Sequence changes in a nanobody directed at an NFACT RNA-binding domain-containing protein

The target is an NFACT RNA-binding domain-containing protein from a viral metagenome, possibly a single domain of it: MTFDYIFIIINIMTNFPTIIIGKNAKDNWRILEEACEDDLWFHVKDESSSYVIIENDYKTAITDEDIEEAAQICKQHSKLRDKKRVHINWLPVKYVKKGKMVGQAIMKKEPNTMRV

The starting binder is a nanobody, numbered sequentially along its chain rather than by an antibody scheme: QVQLQESGGGLVQAGGSLRLSCAASGNTSNIILMGWYRQAPGKERELVASILITGYAYYADSVKGRFTISRDNAKNTVYLQMNSLKPEDTAVYYCAASSGGSRINMRGPGDEYDYWGQGTQVTVSS

This is the structural model for those sequences.
């Protein structure tokens, strides 16, 4: 195992992944369109919210804690930010398609759900 | 529009402590990442510490164990407690904040931050 390989492993275990947050409905579609298939997409269930995307760079492990942090951020960028027990849907980007109206998303698969 | 106002800088002897504060005002509801950066004369601006709205914090290696970042979301204020100060910590310290629509990289050089304070001077004498 080379020094560079050991360094890469350590960085993966200690890094927080890069997160991207949509500014508005149009920007939500832009960041979804620019995202990679294995990036994770987050959205408040049944309400308008910013999209939140965790980038999967294949170098930074995405942990359950990272998923919880992204869900909390998604809630913070919604009308439900001051509510308890908000449900957040999340899926790999490859299962998310743009709908007919700007900012609308269609989930091609039953989403993962987290209450925050 | 978000305004950031730093306070708490000053002159201190090596081994001493200072506490910096950064109060955010204006349209602060979308701020998710705040951080402290510093720049010494003739050097590039560098990350000191950053903190998510959730309280998750990151520190540069040069300050780990000596500096603590914290956040009071009700006051929209971030703090930097600086202990065991060294002459090498002498710099202008800048508060920065990032909101929705930005790439959030807690370790980045600061290009993705939307808002910056004017800076506060910290001088550590021998």
């Amino acid at each position: 195992m080379t020094f560079d390989y050991i360094f890469i492993i350590i960085n993966i275990m200690t890094n927080f992944p890069t997160i991207i947050i949509g500014k508005n409905a149009k920007d939500n579609w832009r960041i979804l369109e620019e995202a990679c298939e294995d990036d994770l997409w987050f959205h408040v269930k049944d309400e308008s919210s910013s999209y939140v995307i965790i980038e999967n760079d294949y170098k930074t492990a995405i942990t359950d804690e990272d998923i919880e942090e992204a869900a909390q951020i998604c809630k913070q960028h919604s009308k439900l930010r001051d509510k308890k027990r908000v449900h957040i849907n999340w899926l790999p980007v490859k299962y998310v398609k743009k709908g007919k109206m700007v900012g609308q998303a269609i989930m091609k698969k039953e989403p993962n759900t987290m209450r925050v | 529009q978000v305004q950031l106002q730093e306070s708490g800088g000053g002159l201190v002897q090596a081994g001493g402590s200072l506490r910096l504060s950064c109060a955010a005002s204006g349209n602060t509801s979308n701020i998710i990442l705040m951080g402290w950066y510093r720049q010494a004369p003739g050097k590039e601006r560098e990350l000191v510490a950053s903190i998510l709205i959730t309280g998750y914090a990151y520190y540069a290696d040069s300050v780990k164990g000596r500096f603590t970042i914290s956040r009071d979301n009700a006051k929209n204020t971030v703090y930097l407690q600086m202990n065991s100060l060294k002459p090498e910590d002498t710099a202008v310290y800048y508060c920065a904040a990032s909101s929705g629509g930005s790439r959030i990289n807690m370790r980045g050089p600061g290009d993705e931050y939307d808002y910056w304070g004017q800076g506060t001077q910290v001088t550590v004498s021998s």

All structures and binding outcomes described here are computed predictions, not measurements.

The first candidate combines S29D in CDR1 with I104D in CDR3. Binder S29 has no steady contact with the target, while I104 forms a backbone-to-backbone hydrogen bond with target strand residue I19. The pair is expected to reduce affinity, and the starting design remains the current lead. The variant cannot be placed reliably on the target. A charged aspartate may be unwelcome beside a hydrophobic strand, but the changes are not tested separately.

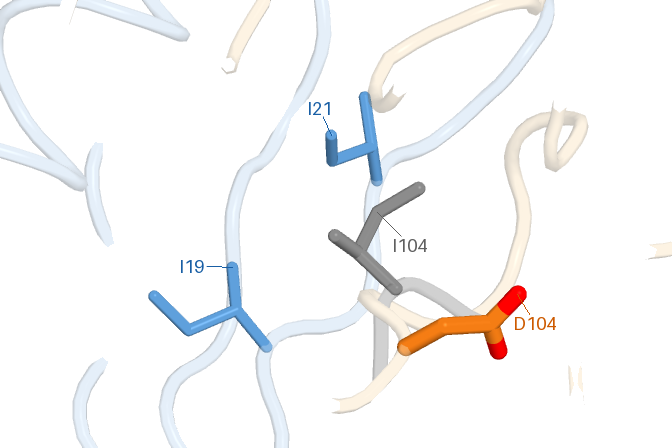
Binder change I104D near target I19 and I21, with the old side chain in gray, the new one in orange and target residues in blue. The close-ups each come from a single predicted structure, whose polar contacts are dashed; the text counts only contacts that most of the models share.

Next, T54N in CDR2 is paired with G100W in CDR3. Binder T54 hydrogen-bonds to target E69 and rests against E69 and Q72, both helical, whereas G100 only grazes target I21 and K23. This candidate is inferior by the score and is set aside. Its binding position is uncertain, so there are no dependable contacts to show which change is responsible.

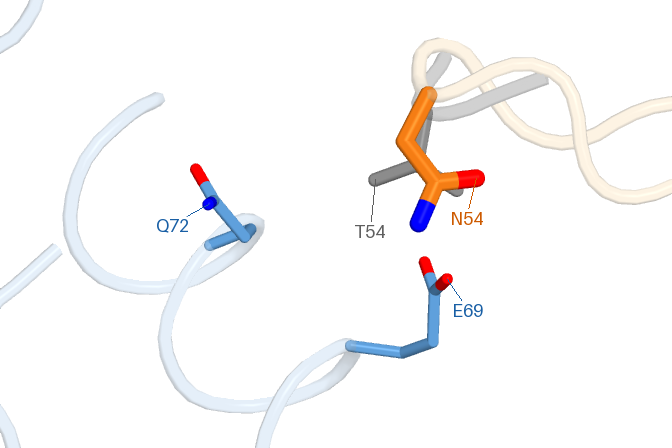
T54N beside target E69 and Q72, with the variant overlaid on the earlier design's pose.

Another candidate introduces I32V in CDR1 and M106P in CDR3. Binder I32 lies against target I21 and H77, and M106 against target F16. Together the changes are expected to enhance affinity, and both enter the current lead. V32 keeps the contact with I21 but not H77, and P106 still meets F16. The contacts do not explain the gain; proline may stiffen CDR3 in a useful shape, but neither change can be credited alone.

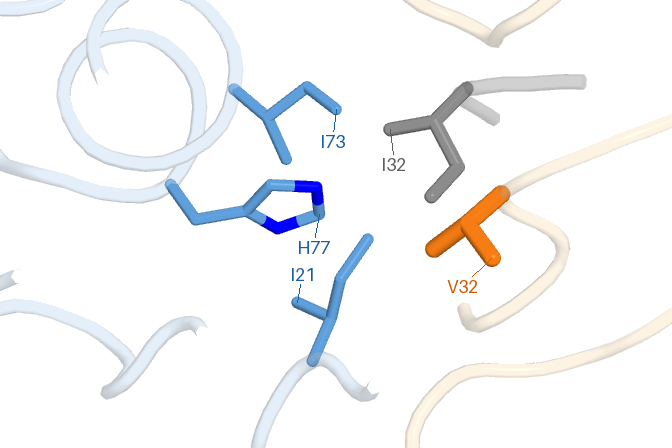
I32V with target I21, I73 and H77.

N105Q lengthens a CDR3 side chain by one methylene group. In the current lead, N105 packs against target F16 and hydrogen-bonds to its backbone. The change is expected to reduce affinity sharply and is not kept. Q105 turns both its hydrogen bond and its packing toward target T18. The amide chemistry is the same, so the shorter reach of asparagine probably matters for engaging the F16 backbone.

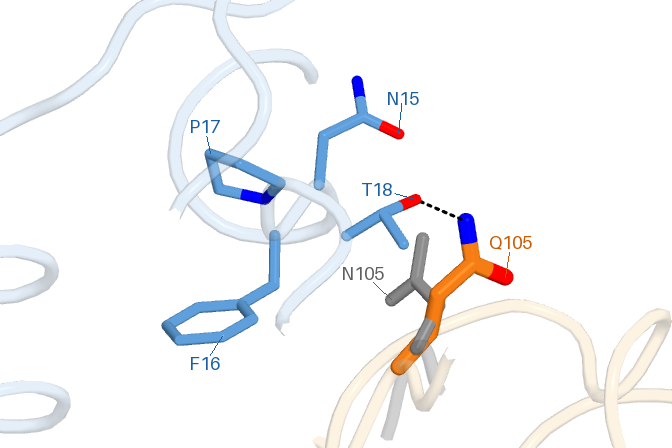
N105Q alongside target N15, F16, P17 and T18.

Y56S replaces a CDR2 tyrosine that, in the current lead, makes only glancing contact with target E69. The candidate is superior by the score and becomes the current lead. S56 hydrogen-bonds to E69, although binder P106 loses its contact with target F16. A hydroxyl on a short side chain seems better placed to meet the glutamate than one at the end of a bulky ring.

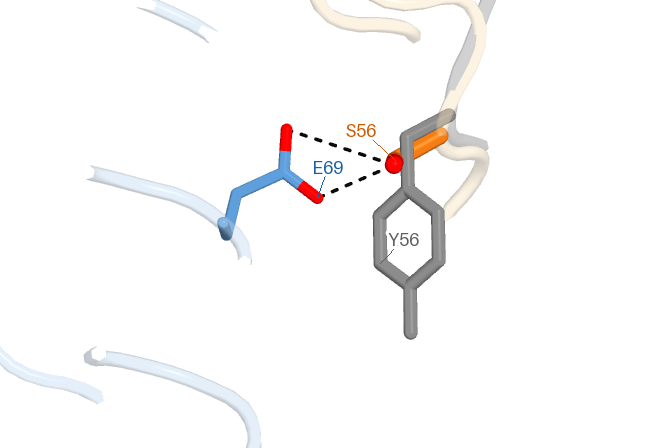
Y56S next to target E69.

Y58L in CDR2 is then tested with R103P in CDR3. Binder Y58 merely brushes target E69, while R103 lies across target T18 and I20 and forms a salt bridge with E55. A large reduction in affinity is expected, and neither change is retained. The nanobody shifts on the target: L58 meets F16, P103 keeps only the I20 contact, and binder N105 and R107 come away from F16. Binder V32, L52 and I53 gain contacts with target H77, F16 and Q76, respectively. Losing the salt bridge and constraining the backbone with proline are plausible causes, though Y58L may contribute.

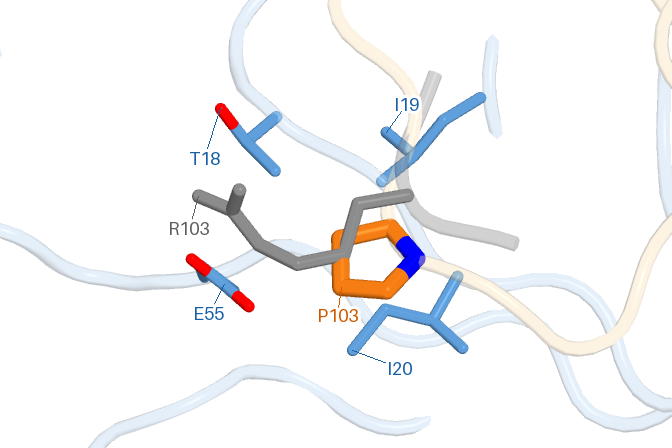
R103P with target T18, I19, I20 and E55.

T54N is now made alone. The threonine hydrogen-bonds to target E69 and, in this background, packs against Q72 and I73. By the score the candidate is far inferior, and T54 stays. No trustworthy arrangement of the complex emerges. Asparagine can also form hydrogen bonds, so the loss suggests that this site depends on threonine's compact, branched shape, with a hydroxyl for the glutamate and a methyl group for the helix surface.

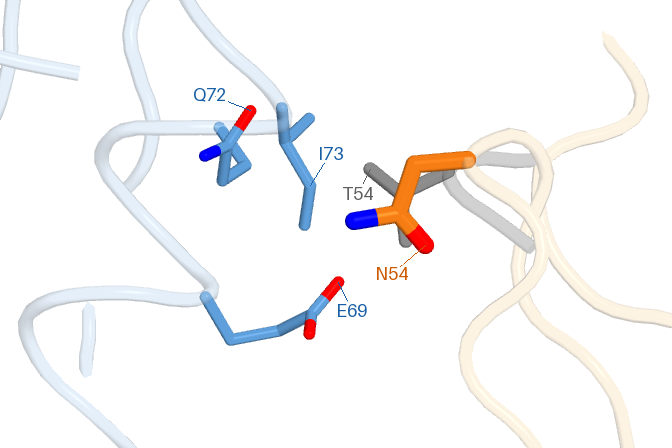
T54N near target E69, Q72 and I73, with the variant superimposed on the earlier design's pose.

R107E reverses the charge of a CDR3 residue that rests on target F16. Predicted affinity is essentially unchanged, and the current lead keeps its arginine. E107 lies along target T14, N15 and F16 and hydrogen-bonds to the backbone of the latter two. Binder Y58 and P106 also gain contact with F16, and T54 packs against target E69, while binder N105 stops packing on F16 and N30 leaves target K23. These exchanges may cancel, and a positive charge appears unnecessary here.

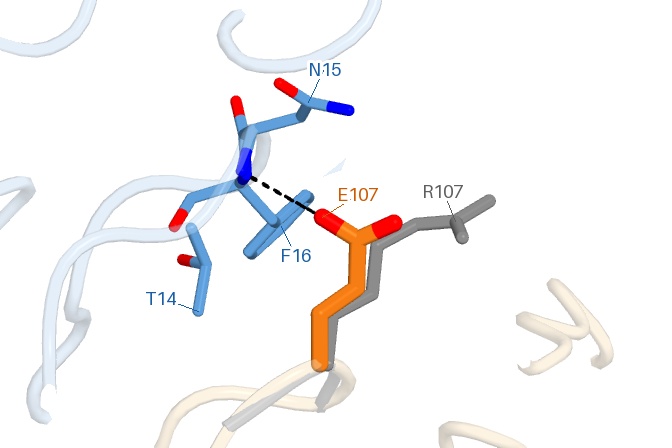
R107E with target T14, N15 and F16.

G101T and R107H are introduced together in CDR3. The backbone of binder G101 hydrogen-bonds to the backbone of target I21 and also to target R30, while R107 contacts F16. The combination is expected to reduce affinity greatly and is dropped. The prediction does not settle on a binding mode. Since position 107 has already accepted a charge reversal, suspicion falls on G101T, which adds a branched side chain where the backbones approach closely, but this candidate does not isolate it.

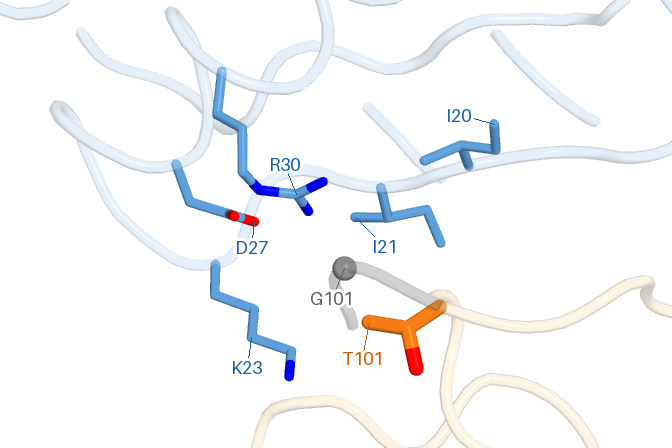
G101T among target I20, I21, K23, D27 and R30.

T54R puts a long, positively charged side chain in place of the threonine that bonds to target E69 and touches Q72 and I73. The result is markedly inferior by the score, leaving the current lead in place. R54 forms a salt bridge with target E68, packs against E68, E69 and Q72, and bonds to E69 through its backbone. However, the nanobody moves. Binder S29, V32 and I53 gain contacts with target Q76, I73 and E69, respectively, but V32 and G101 lose their hold on target I21, and N30 leaves K23. Accommodating arginine seems to cost strand interactions that the new salt bridge cannot replace.

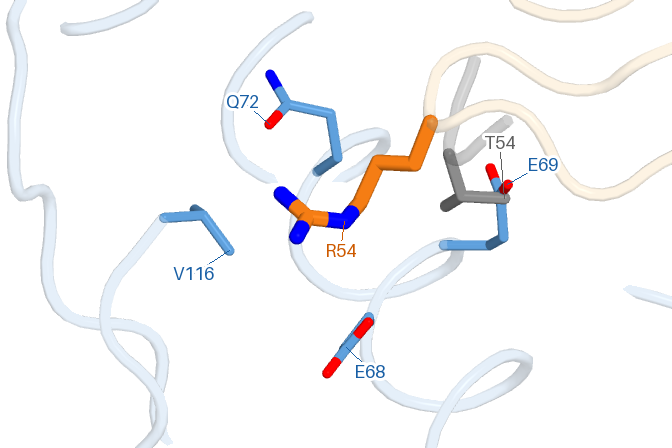
T54R with target E68, E69, Q72 and V116, the old binder overlaid on the new pose.

G101K alters only the glycine whose backbone bonds to target I21 and R30. Affinity is expected to fall steeply, so G101 is retained. The variant has no well-defined placement. As with the threonine variant, a side chain here may crowd the strand or disfavor a backbone conformation open to glycine. Lysine could additionally be repelled by R30.

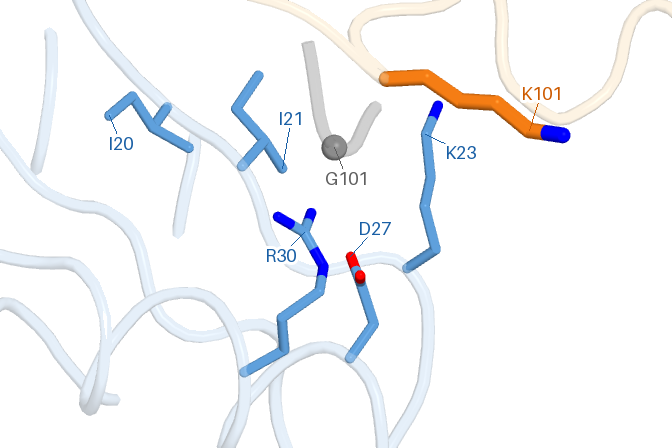
G101K among target I20, I21, K23, D27 and R30.

G100M adds a side chain to the neighboring glycine, which has only marginal contact with target I21 and K23. This change is expected to enhance affinity substantially and joins the current lead. M100 packs against target I21, G22, K23 and H77, while binder N30 gives up its contact with K23. The flexible, nonpolar methionine probably fills space that glycine leaves empty. The earlier G100W cannot show whether a larger residue also fits, because it came with T54N, which is unfavorable by itself.

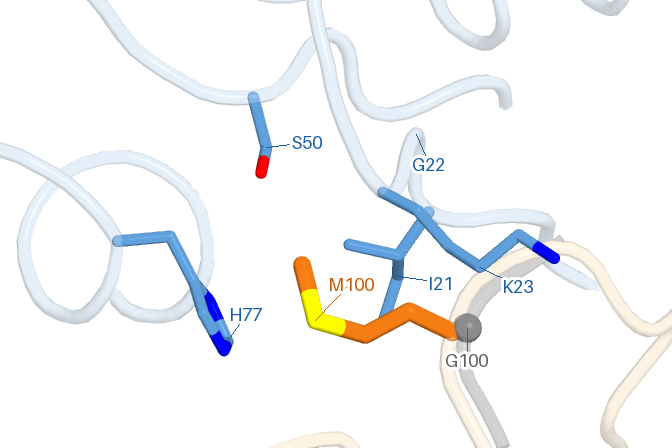
G100M with target I21, G22, K23, S50 and H77.

P106A removes the ring of a proline that again touches target F16 in the current lead. The two designs are comparable by the score, and proline stays. A106 preserves the contact with F16. A small nonpolar side chain therefore seems sufficient, and the rigidity of proline appears to matter little in this background.

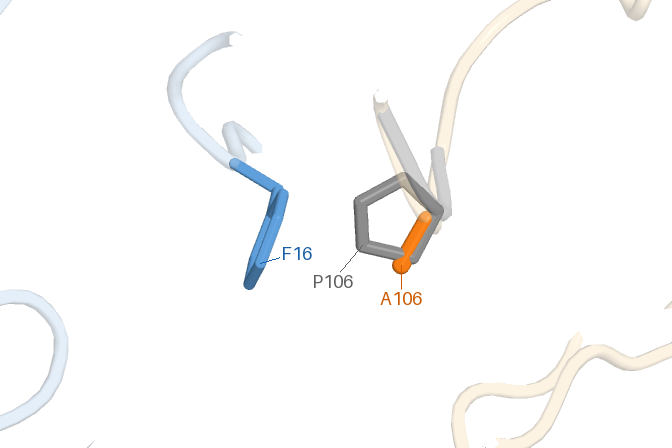
P106A beside target F16.

T54S is combined with G101M. Binder T54 hydrogen-bonds to target E69 and packs against E69, Q72 and I73, and G101 makes its backbone bonds to target I21 and R30. The pair is expected to reduce affinity severely and is not adopted. The position of the nanobody is left unresolved. Serine keeps the hydroxyl but lacks the methyl group, and methionine adds bulk at the close backbone contact; either or both could account for the loss.

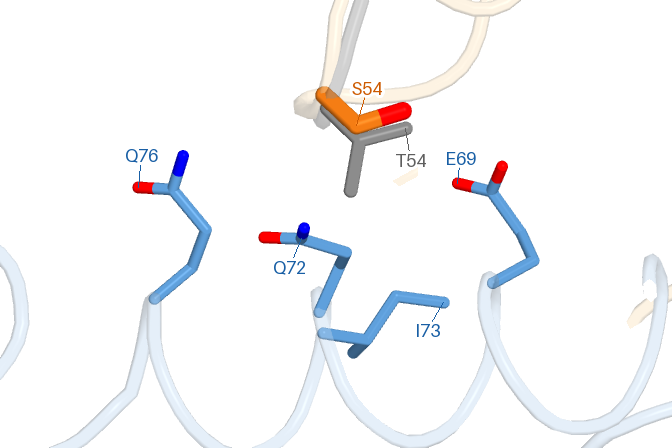
T54S near target E69, Q72, I73 and Q76, with the variant laid over the earlier design's pose.

R103M exchanges arginine for an uncharged side chain that is also long and flexible. R103 spans target T18 and I20 and pairs with E55. This candidate is inferior by the score, so the arginine remains. M103 touches T18 but has neither the I20 contact nor the salt bridge. Together with the earlier proline variant, this suggests that the position benefits from both an aliphatic stem and a positive tip.

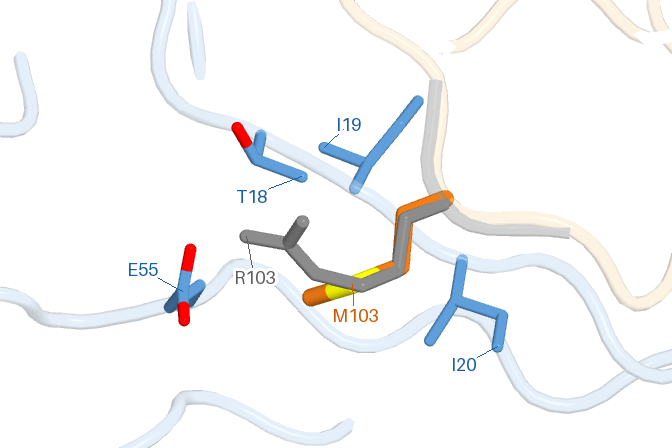
R103M with target T18, I19, I20 and E55.

I104V shortens the isoleucine that packs against target I19 and shares a backbone hydrogen bond with it. No appreciable change in affinity is expected, and the current lead stands. V104 maintains both interactions. Both residues are β-branched and suit an extended backbone, which probably matters more than the extra carbon.

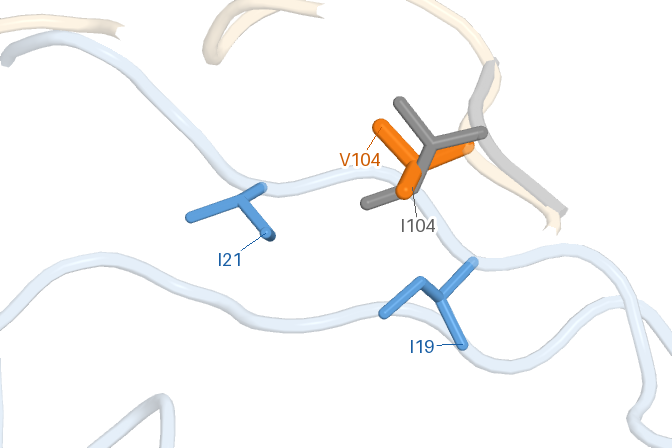
I104V beside target I19 and I21.

R107F places an aromatic ring where arginine now contacts target N15 and F16. The candidate is about level with the current lead by the score and does not replace it. F107 keeps those contacts and extends to target M13. As with glutamate, added contact brings no predicted benefit, suggesting a permissive position at the edge of the interface.

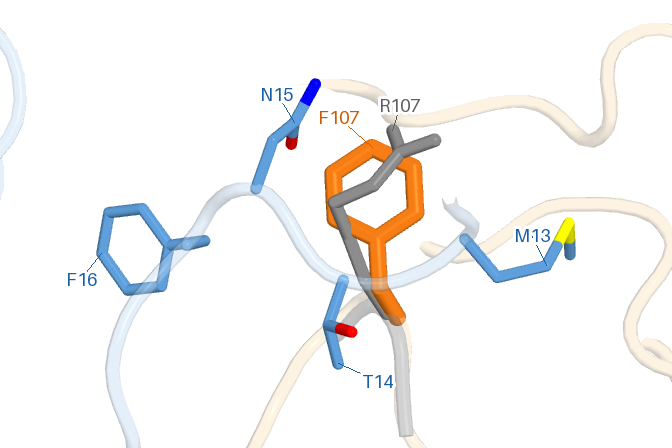
R107F along target M13, T14, N15 and F16.

The best design overall carries I32V, Y56S, G100M and M106P. It is far superior to the starting nanobody by the score, and its interface is predicted with confidence. Its sequence is: QVQLQESGGGLVQAGGSLRLSCAASGNTSNIVLMGWYRQAPGKERELVASILITGSAYYADSVKGRFTISRDNAKNTVYLQMNSLKPEDTAVYYCAASSMGSRINPRGPGDEYDYWGQGTQVTVSS

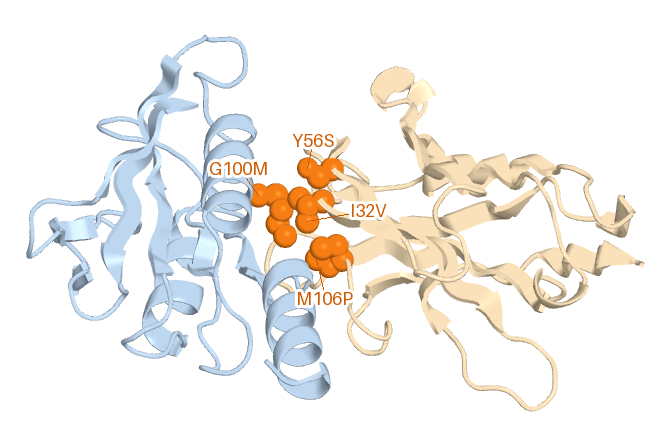
The whole final complex, with the target in pale blue, the binder in pale orange and side chains that differ from the start as orange spheres.

Against this target, the predictions favor a CDR3 that runs along the I19–I21 strand and bonds to its backbone through binder positions 101 and 104. Glycine is preferred at 101, and either isoleucine or valine serves at 104. Methionine at 100 covers the patch formed by target I21, G22, K23 and H77, with binder V32 also resting on I21. Arginine at 103 supplies packing and a salt bridge to target E55, and asparagine at 105 has the reach to bond with the backbone of target F16. In CDR2, the favored residues are small and bear hydroxyls, with threonine at 54 and serine at 56 both engaging target E69. Position 106 accepts proline or alanine, and 107 accepts arginine, glutamate or phenylalanine.

The predictions disfavor a side chain at 101, a longer residue at 54 or 105, and loss of the arginine at 103. Aspartate at 104 and serine at 54 are suspect, though each is seen only alongside another change. New contacts, even a salt bridge, are not expected to help if they draw the nanobody away from the target strand.